Client: The target is an Asp23/Gls24 family envelope stress response protein from Kineococcus.
Target sequence (its residues are written without a prefix): MSSETRSPGEDVLDLATAALRAHTESGWVVVRAEVLERVRRAFRPADPVLGRHGAGEFLLNGNVLVTELRPAVDAVPAASALAISCATDDEHRLRTVVVDVAAGFGAHLPSVGRAVRVAVLERLREVLGAAAPDGGSVLVDVHVADVRA
Starting antibody Fv (H: heavy chain, L: light chain, each numbered sequentially): VH: DVQLQESGPSLVKPSQTLSLTCSVTGDSITSSFWSWIRKFPGNRLEYMGYVLFSGSTYYNPSLKSRISITRDTSKNQYYLDLNSVTTEDTATYYCANGGLRYWGQGTLVTVSA VL: DIVLTQSPATLSVTPGNSVSLSCRASQSVRKFLHWYQQKSHESPRLLIKAASTLVSGIPSRFSGSGSGTDFTLSINSVETEDFGMYFCQQYHSSLPTFGGGTKLEIK

Predicted complex (target, then binder):
Amino acid sequence: MSSETRSPGEDVLDLATAALRAHTESGWVVVRAEVLERVRRAFRPADPVLGRHGAGEFLLNGNVLVTELRPAVDAVPAASALAISCATDDEHRLRTVVVDVAAGFGAHLPSVGRAVRVAVLERLREVLGAAAPDGGSVLVDVHVADVRA
Amino acid sequence: DVQLQESGPSLVKPSQTLSLTCSVTGDSITSSFWSWIRKFPGNRLEYMGYVLFSGSTYYNPSLKSRISITRDTSKNQYYLDLNSVTTEDTATYYCANGGLRYWGQGTLVTVSA
Amino acid sequence: DIVLTQSPATLSVTPGNSVSLSCRASQSVRKFLHWYQQKSHESPRLLIKAASTLVSGIPSRFSGSGSGTDFTLSINSVETEDFGMYFCQQYHSSLPTFGGGTKLEIK
């Protein structure tokens, strides 16, 4: 155990691995909530995110990445982005994205969650190219929209 | 491979807008993001900002309200507008790809009355 | 902003001799540091990426070392074509910053 500190992305990966090993329905719910919260806390919007296209590697501001992803979420029927949080490793590679989504009244929540995950992953591939994370790295947390008068 | 070429006026009066064009060949500007950098007299380099293929931008906070970077994918060009210039904006302006691997030749812009 | 301080400002050398150029960062940039050469009336040319990786097409007399806050560009047996300005550039933060440069000139 050296003086090295672990990156937020490495901490999240360890937690996700533990979640897979403890996959009872009850245990998964608790560990998943903890993963979501850790990514939200770890996200530093000004930190760079690695992209890789044929012309080479580049670093993208985390806020710019969120700005690229938000329209993809909002384009999903009955979905509206509340927050997008990212965790990266020591090489600036994107490891986890947490998407907080408001679902419209009467929406089928599992379908909204799946569509948002697909849309975000497709946009990540467009923006980050070969450095885009695998599909399991996109976690969608769906919230029922609160009706206010 | 990728080639970039700056074009625009070499002389701009104070308070005007400095406008430059970068023409990109050898790659489509829809494949990455594209930067502007300037070099002041005395050899100080300053990163100005970038534009993505989508039109999203990032600007150096020191330039925030004065700078605009845009693109035209049909012409394979992107642009720099710097508003309200002063003589302190006199510099050689470079366009470059996002990774700063490929640079244009640079264009000197002098701001003087 | 991460400040990069290059030293010396000017380095005079006789061709054939070896030199080292220093770049010091105000905070750790880990390995995320590039070195550029810029000759008179030319654009910057990337020499070394990620502190120590020689770019394809760059002569092997160039090498880079360091991590964290202290970085060195070395030129073994300087040739006349090597004279010009050398800049370091960090990409650890989302705002790239450059060092003030070292001018390499003939002695």
The structures and binding effects discussed here are all computed, and however plausible, none has been measured. Would the binder bind better or worse after H:S54T in CDR-H2 together with H:G98M in CDR-H3?

Consultant: Better, the model predicts, so both mutations carry forward and this design becomes the parent, the best so far. H:Ser54 hydrogen-bonds to Glu68. H:Thr54 keeps that bond and also packs against the same residue. H:Gly98 has only marginal contact with Phe58, whereas H:Met98 packs against Phe58 and Leu60. Extra nonpolar contact at no polar cost is a likely reason, though the two mutations are not separated.

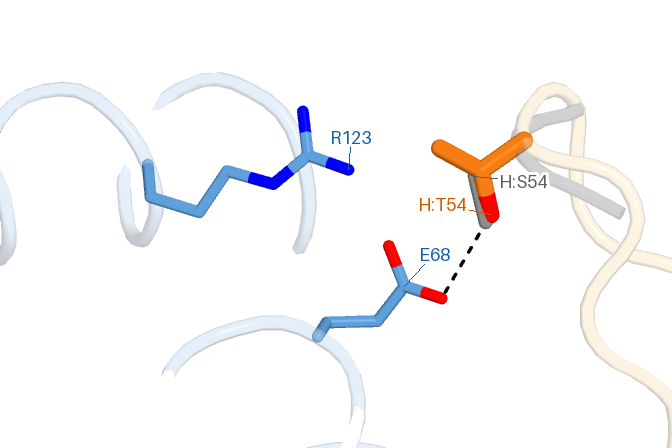
Close-up of H:S54T near target Glu68 and Arg123, with the old side chain gray, the new one orange and the target's residues blue. Dashes in these pictures mark polar contacts in a single prediction; the description keeps to bonds found in a majority of the models.

Client: Next, H:L52F in CDR-H2 with L:H92K in CDR-L3. Would this variant bind the target weaker than the parent, or stronger?

Consultant: Weaker, most likely, and by a wide margin, so the parent stays. H:Leu52 packs on Leu60, Val64 and Glu68, and Phe is a larger, aromatic replacement. L:His92 hydrogen-bonds to the target's own His92, partly through its backbone, and Lys puts a flexible, positively charged chain there. The model cannot place this variant with confidence, so there are no new contacts to read. The cause stays open, and neither mutation can be singled out.

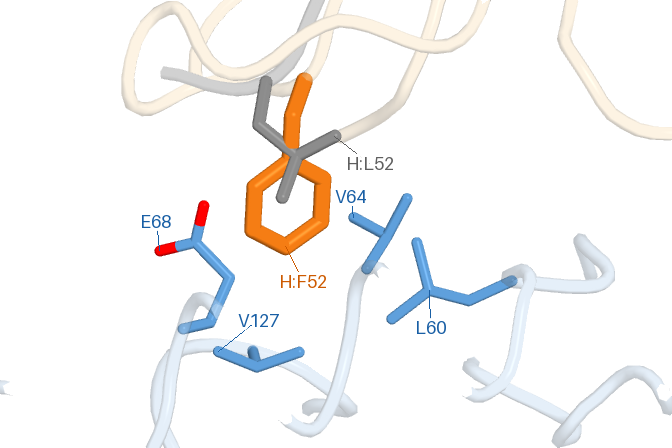
Close-up of H:L52F with target Leu60, Val64, Glu68 and Val127.

Client: Would you expect H:F33T in CDR-H1, H:L52F in CDR-H2 and H:M98G in CDR-H3, made together, to help this binder engage the target?

Consultant: Yes, it should help. Binding is predicted to be better, and all three mutations carry forward. H:Phe33 packs on His53, Phe58, Leu60 and Val127, and H:Thr33 keeps only Phe58. H:Met98 gives up its packing on Phe58 and Leu60, since Gly at 98 hardly reaches the target. H:Phe52 covers much of what they leave: it holds Leu60 and Glu68, loses Val64, and gains Phe58 and Val127. One large aromatic at 52 may serve this nonpolar patch better once 33 and 98 are small, but that is an inference from a three-part change. H:L52F also appears in the previous, weaker design, so its effect seems to depend on its company.

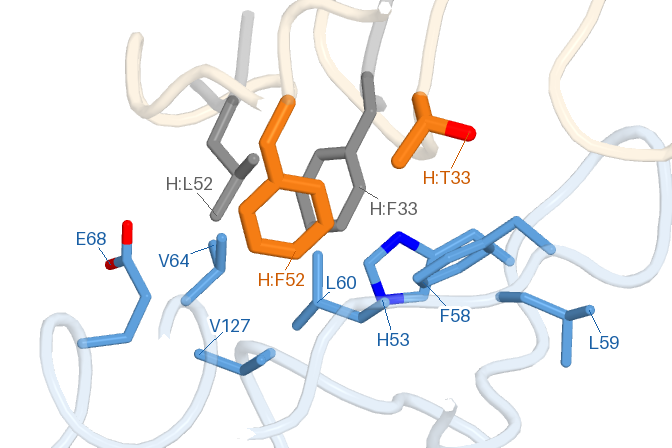
Close-up of H:L52F and H:F33T with target His53, Phe58, Leu60, Glu68 and Val127 among the residues drawn.

Client: Say whether H:S32D in CDR-H1 plus L:F32L in CDR-L1 hurts or helps the binder's binding to the target.

Consultant: Hurts, according to the model. Binding is predicted to be worse, and the parent is kept. H:Asp32 still packs on Phe58, but the hydrogen bond from the backbone of H:Ser32 to His53 is gone. L:Phe32 lies against Asp90, Glu91 and His92, while L:Leu32 holds only His92. H:Tyr50 also stops packing on Asn61. The smaller, non-aromatic Leu probably covers less of the target, though H:S32D could be responsible too.

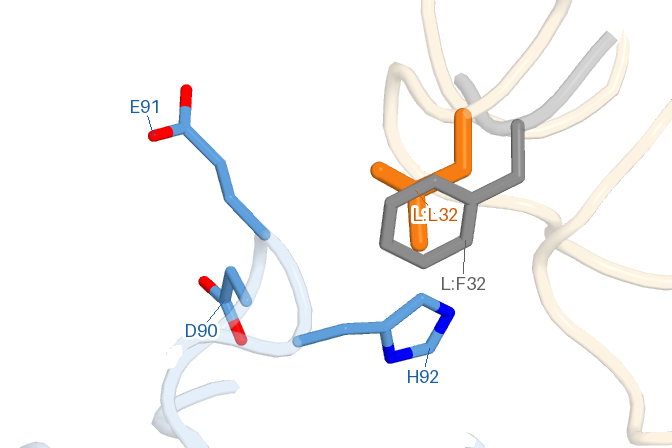
Close-up of L:F32L with target Asp90, Glu91 and His92.

Client: I would appreciate it if you could let me know whether H:G98Y in CDR-H3 with L:H92K in CDR-L3 tends to improve or spoil binding to the target.

Consultant: It tends to spoil it, with a large predicted loss, so the parent is unchanged. There is little contact to lose at either site: H:Gly98 only grazes Glu57 and Phe58, and L:His92 only grazes Pro48 and the target's His92. The variant has no reliable modelled placement. A bulky Tyr at 98 may be crowded now that H:Phe52 covers Phe58, but the pair leaves that unproven.

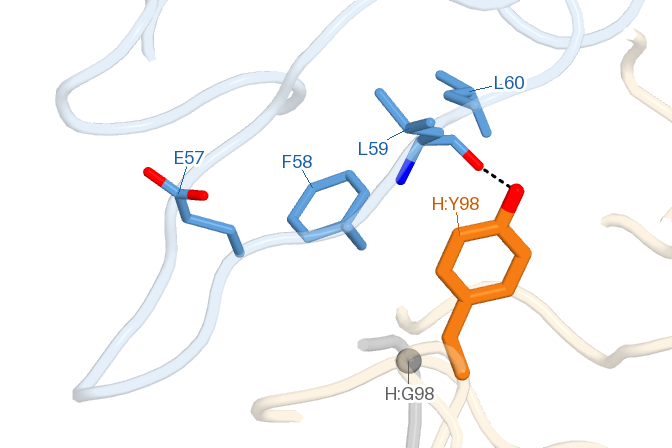
Close-up of H:G98Y with target Glu57, Phe58, Leu59 and Leu60.

Client: Would the binder bind better or worse after H:T33M in CDR-H1 and H:S56W in CDR-H2?

Consultant: Worse, apparently, and predicted to be far worse. The parent stands. H:Met33 touches more than H:Thr33 does, adding Leu59 and Leu60 to Phe58. H:Ser56, however, hydrogen-bonds to Glu68, and H:Trp56 packs on Val64 and Thr67 instead. H:Phe52 loses Glu68 as well, and H:Tyr50 loses its packing on Asn61. Trading polar contact with a charged Glu for nonpolar bulk is a plausible reason, but the mutations are not tested apart.

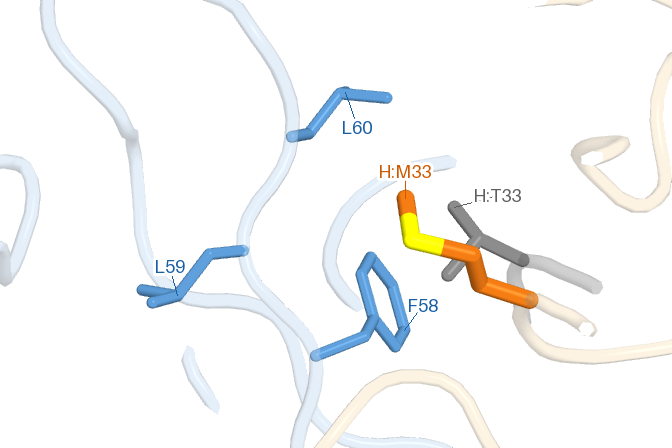
Close-up of H:T33M with target Phe58, Leu59 and Leu60.

Client: Would the H:F52Y and H:G98I variant, changed in CDR-H2 and CDR-H3, bind the target weaker than the parent, or stronger?

Consultant: Weaker, most likely, with a large predicted drop, so neither mutation is kept. H:Phe52 packs on Phe58, Leu60, Glu68 and Val127. Tyr is nearly the same shape but adds a hydroxyl, which may sit poorly in a mostly nonpolar patch. Ile puts a branched side chain where H:Gly98 has none. The model settles on no clear arrangement for the variant, so it cannot show which change matters more.

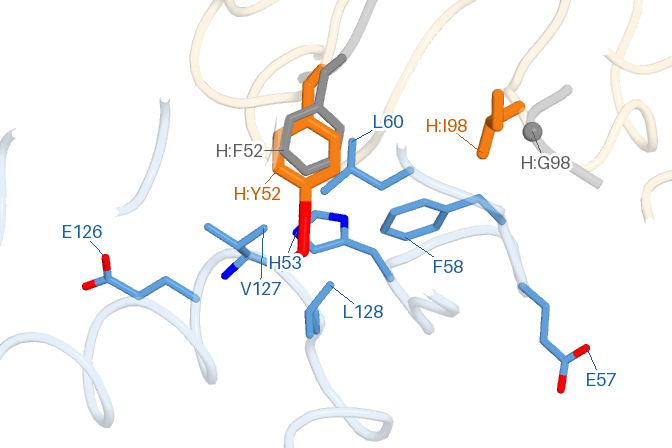
Close-up of H:F52Y and H:G98I with target Phe58, Leu60 and Val127 among the residues drawn.

Client: Would you expect L:H92K and L:P96V, both in CDR-L3, to help this binder engage the target?

Consultant: Yes, it should help. The pair is predicted to bind better, and both mutations carry forward into a new parent. The contacts do not explain why. L:Lys92, like L:His92, only brushes Pro48 and the target's His92, and position 96 has no steady target contact with either Pro or Val. H:Tyr50 even loses its packing on Asn61 and one of its hydrogen bonds there. L:H92K also appears in two much weaker designs, so those losses cannot simply be put down to it.

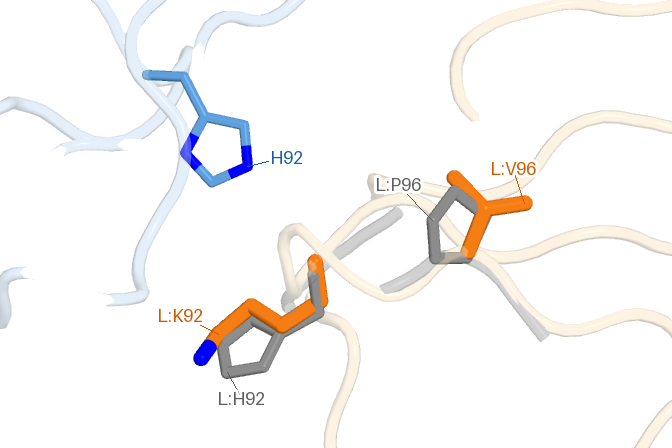
Close-up of L:H92K and L:P96V with target His92.

Client: Say whether H:Y50E with H:F53L, both in CDR-H2, hurts or helps the binder's binding to the target.

Consultant: Hurts, and badly, by the prediction. The parent remains. H:Tyr50 packs on Leu60 while its side chain hydrogen-bonds to the backbone of Asn61. H:Glu50 manages only slight contact with Leu59 and Asn61. H:Phe53 packs on Val127, and H:Leu53 makes only loose contact around that residue. H:Ser31 and H:Ser32 also lose their packing on His53 and Phe58. A charged Glu is probably a poor partner for Leu60, though H:F53L may share the blame.

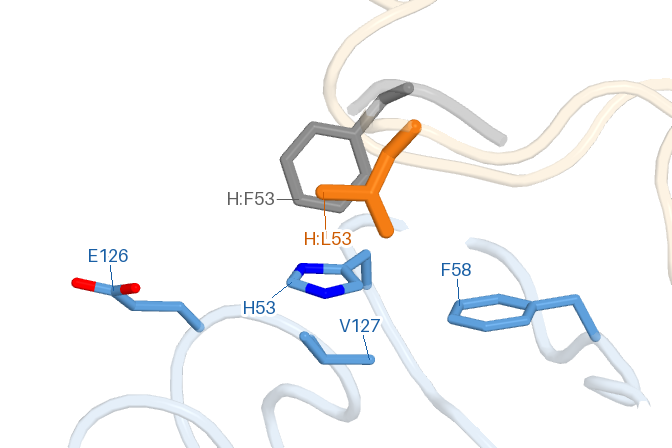
Close-up of H:F53L with target His53, Phe58, Glu126 and Val127.

Client: I would appreciate it if you could let me know whether H:T33I in CDR-H1, H:T54S in CDR-H2 and L:S94N in CDR-L3 together tend to improve or spoil binding to the target.

Consultant: They tend to spoil it, and the predicted loss is large, so the parent is kept. Yet most contacts survive. H:Ile33 still packs on Phe58. H:Ser54 keeps the hydrogen bond to Glu68 but not the packing. L:Asn94 keeps the hydrogen bonds of L:Ser94 to Ala46 and Asn61 and adds packing on Ala46. H:Phe53 loses Val127. These modest losses do not account for so large a drop, and no single mutation can be blamed.

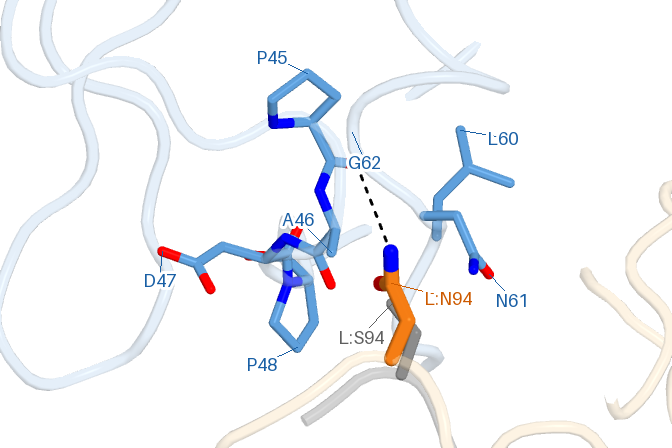
Close-up of L:S94N with target Ala46, Asp47, Pro48 and Asn61 among the residues drawn.

Client: Would the binder bind better or worse after H:Y50I in CDR-H2 and H:G98K in CDR-H3?

Consultant: Worse, apparently, by a wide predicted margin. The parent holds. H:Tyr50 offers both packing on Leu60 and a side-chain hydrogen bond to the backbone of Asn61. Ile can pack but cannot make that bond, which is one likely reason. Lys at 98 adds a long, charged chain where H:Gly98 merely skims Glu57 and Phe58. With no trustworthy pose for the variant, the two effects cannot be told apart.

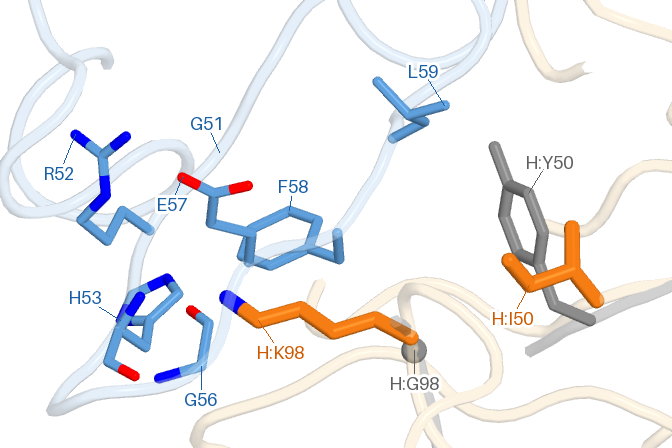
H:G98K and H:Y50I laid onto the earlier design's pose, with target Glu57, Phe58 and Leu59 among the residues drawn.

Client: Would the H:T33S and H:T54W variant, changed in CDR-H1 and CDR-H2, bind the target weaker than the parent, or stronger?

Consultant: Weaker, most likely, and far weaker in the prediction, so the parent stays in place. H:Thr33 packs on Phe58, and Ser is slightly smaller and lacks the methyl group. H:Thr54 both hydrogen-bonds to and packs on Glu68, and Trp is far larger. That size jump may be too much for the site, but the variant's position on the target is unclear and the pair is not separated.

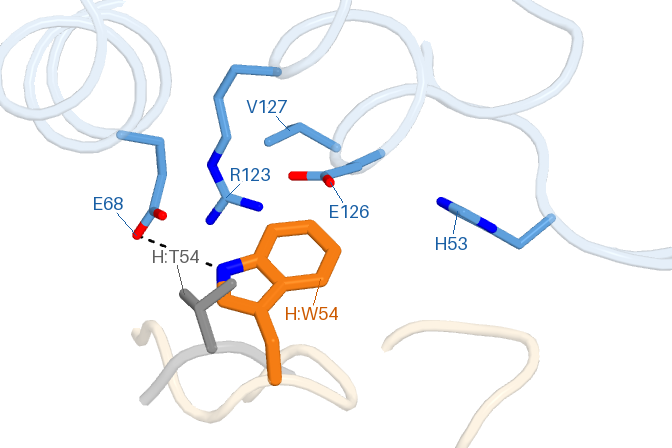
Close-up of H:T54W with target His53, Glu68, Arg123, Glu126 and Val127.

Client: Would you expect H:S32T in CDR-H1, H:S56G in CDR-H2 and L:S94P in CDR-L3 to help this binder engage the target?

Consultant: No, it should hinder engagement, with a large predicted loss. The parent is retained. H:Thr32 still packs on Phe58. H:Gly56 has no side chain to replace the hydrogen bond from H:Ser56 to Glu68. L:Pro94 packs on Ala46 but loses the hydrogen bonds to Ala46 and Asn61. H:Tyr50 regains contact with Asn61, which evidently does not compensate. The missing hydrogen bonds are the likeliest reason, shared between two positions.

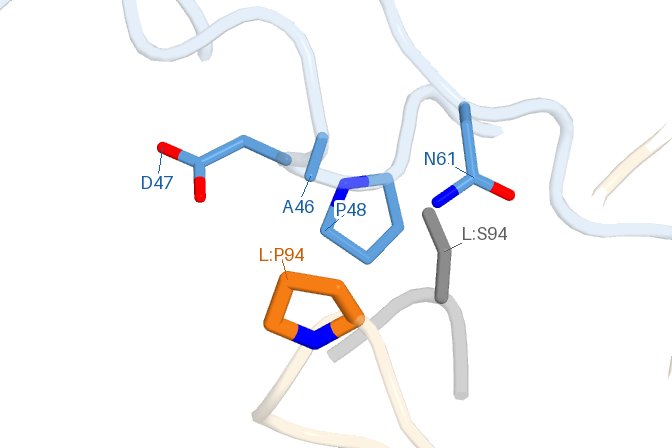
Close-up of L:S94P with target Ala46, Asp47, Pro48 and Asn61.

Client: Say whether H:S31N in CDR-H1 with L:Y91K in CDR-L3 hurts or helps the binder's binding to the target.

Consultant: Neither. Predicted binding is about the same, and the parent is not replaced. H:Asn31 packs on His53 just as H:Ser31 does. L:Lys91 still packs on Leu59 and keeps the backbone hydrogen bond to the target's His92, losing only the packing on that His. Nearly unchanged contacts fit an unchanged prediction, although two small opposing effects could also cancel.

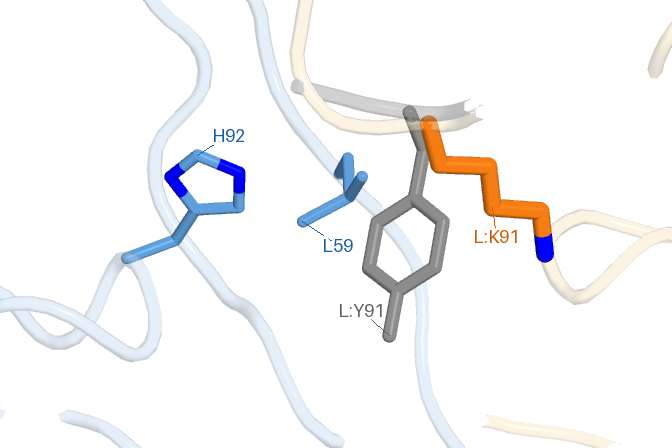
Close-up of L:Y91K with target Leu59 and His92.

Client: I would appreciate it if you could let me know whether H:F52L in CDR-H2 with L:S94L in CDR-L3 tends to improve or spoil binding to the target.

Consultant: It tends to spoil it, and the predicted loss is large, so the parent carries on. H:Phe52 reaches Phe58, Leu60, Glu68 and Val127, while H:Leu52 packs only on Glu68. L:Leu94 still packs on Asn61 but cannot make the side-chain hydrogen bonds of L:Ser94. Leu is probably too small to cover the patch that Phe fills beside H:Thr33, yet L:S94L may contribute as much.

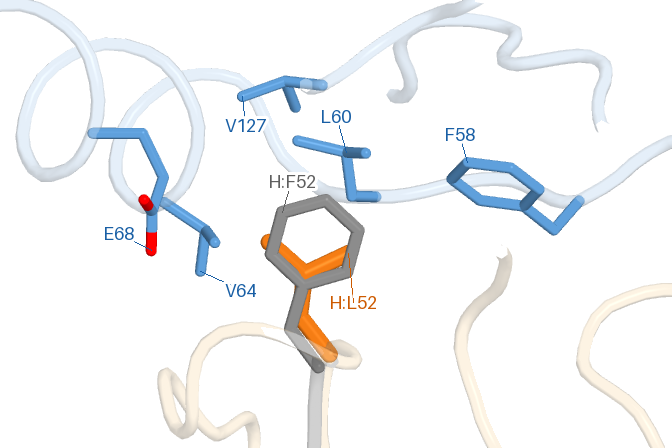
Close-up of H:F52L with target Phe58, Leu60, Val64, Glu68 and Val127.

Client: Would the binder bind better or worse after H:F52L and H:T54G, both in CDR-H2?

Consultant: Worse, apparently, and again far worse in the prediction. The parent is unchanged. H:Leu52 keeps Leu60 and Glu68 this time but still loses Phe58 and Val127. H:Gly54 has no steady target contact, so both the hydrogen bond and the packing of H:Thr54 on Glu68 disappear. Lost coverage is the likely reason, with the share of each mutation unknown.

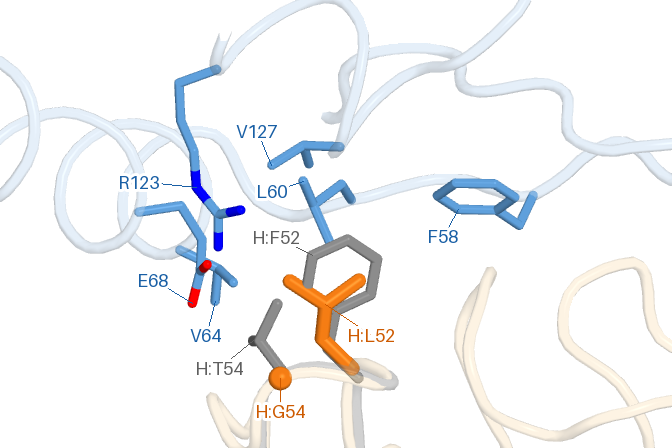
Close-up of H:F52L and H:T54G with target Phe58, Leu60, Glu68 and Val127 among the residues drawn.

Client: Which design is best overall?

Consultant: The one that gained L:H92K and L:P96V. It is predicted to bind far better than the starting Fv, from which it differs by H:F33T, H:L52F, H:S54T, L:H92K and L:P96V.
Best design: VH: DVQLQESGPSLVKPSQTLSLTCSVTGDSITSSTWSWIRKFPGNRLEYMGYVFFTGSTYYNPSLKSRISITRDTSKNQYYLDLNSVTTEDTATYYCANGGLRYWGQGTLVTVSA VL: DIVLTQSPATLSVTPGNSVSLSCRASQSVRKFLHWYQQKSHESPRLLIKAASTLVSGIPSRFSGSGSGTDFTLSINSVETEDFGMYFCQQYKSSLVTFGGGTKLEIK

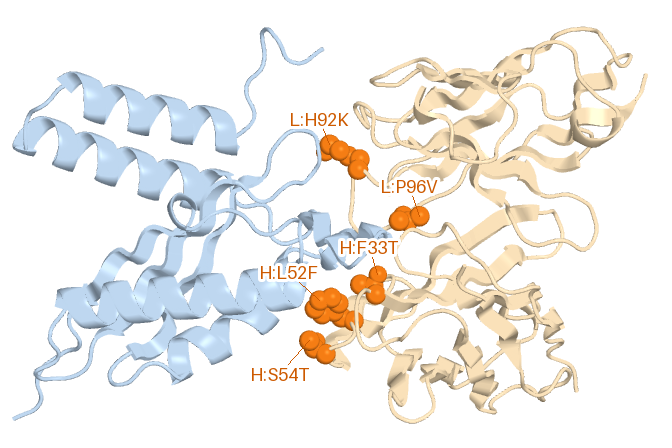
The whole final complex, target pale blue and binder pale orange, with the side chains that differ from the start as orange spheres.

Client: What, then, does this target want from a binder?

Consultant: The predictions favor a large, purely nonpolar aromatic at H:52, set against Phe58, Leu60 and Val127, with small neighbors: Thr at H:33 and Gly at H:98. Met at H:98 does well only beside H:Leu52 and H:Phe33. With H:Phe52 in place, every design with Tyr, Ile or Lys at H:98, or with Met, Ile or Ser at H:33, is predicted to be far weaker, always with other mutations present.

Around Glu68, they favor small hydroxyl side chains at H:54 and H:56. Trp or Gly at either position appears only in much weaker designs. Tyr at H:50 suits Leu60 and Asn61, and Phe at H:53 suits Val127.

On the light chain, Ser at L:94 serves Ala46 and Asn61, and Phe at L:32 covers Asp90 to His92. L:Arg30 forms a salt bridge with Asp90, a sensible charge pairing that no design here tests. H:31 and L:91 look tolerant, while the benefit of L:Lys92 with L:Val96 remains unexplained.

What to avoid, then, is bulk or charge beside H:Phe52, and the loss of hydrogen bonds to Glu68, Ala46 or Asn61. Because every design combines mutations, these are leanings about positions, not proven single effects.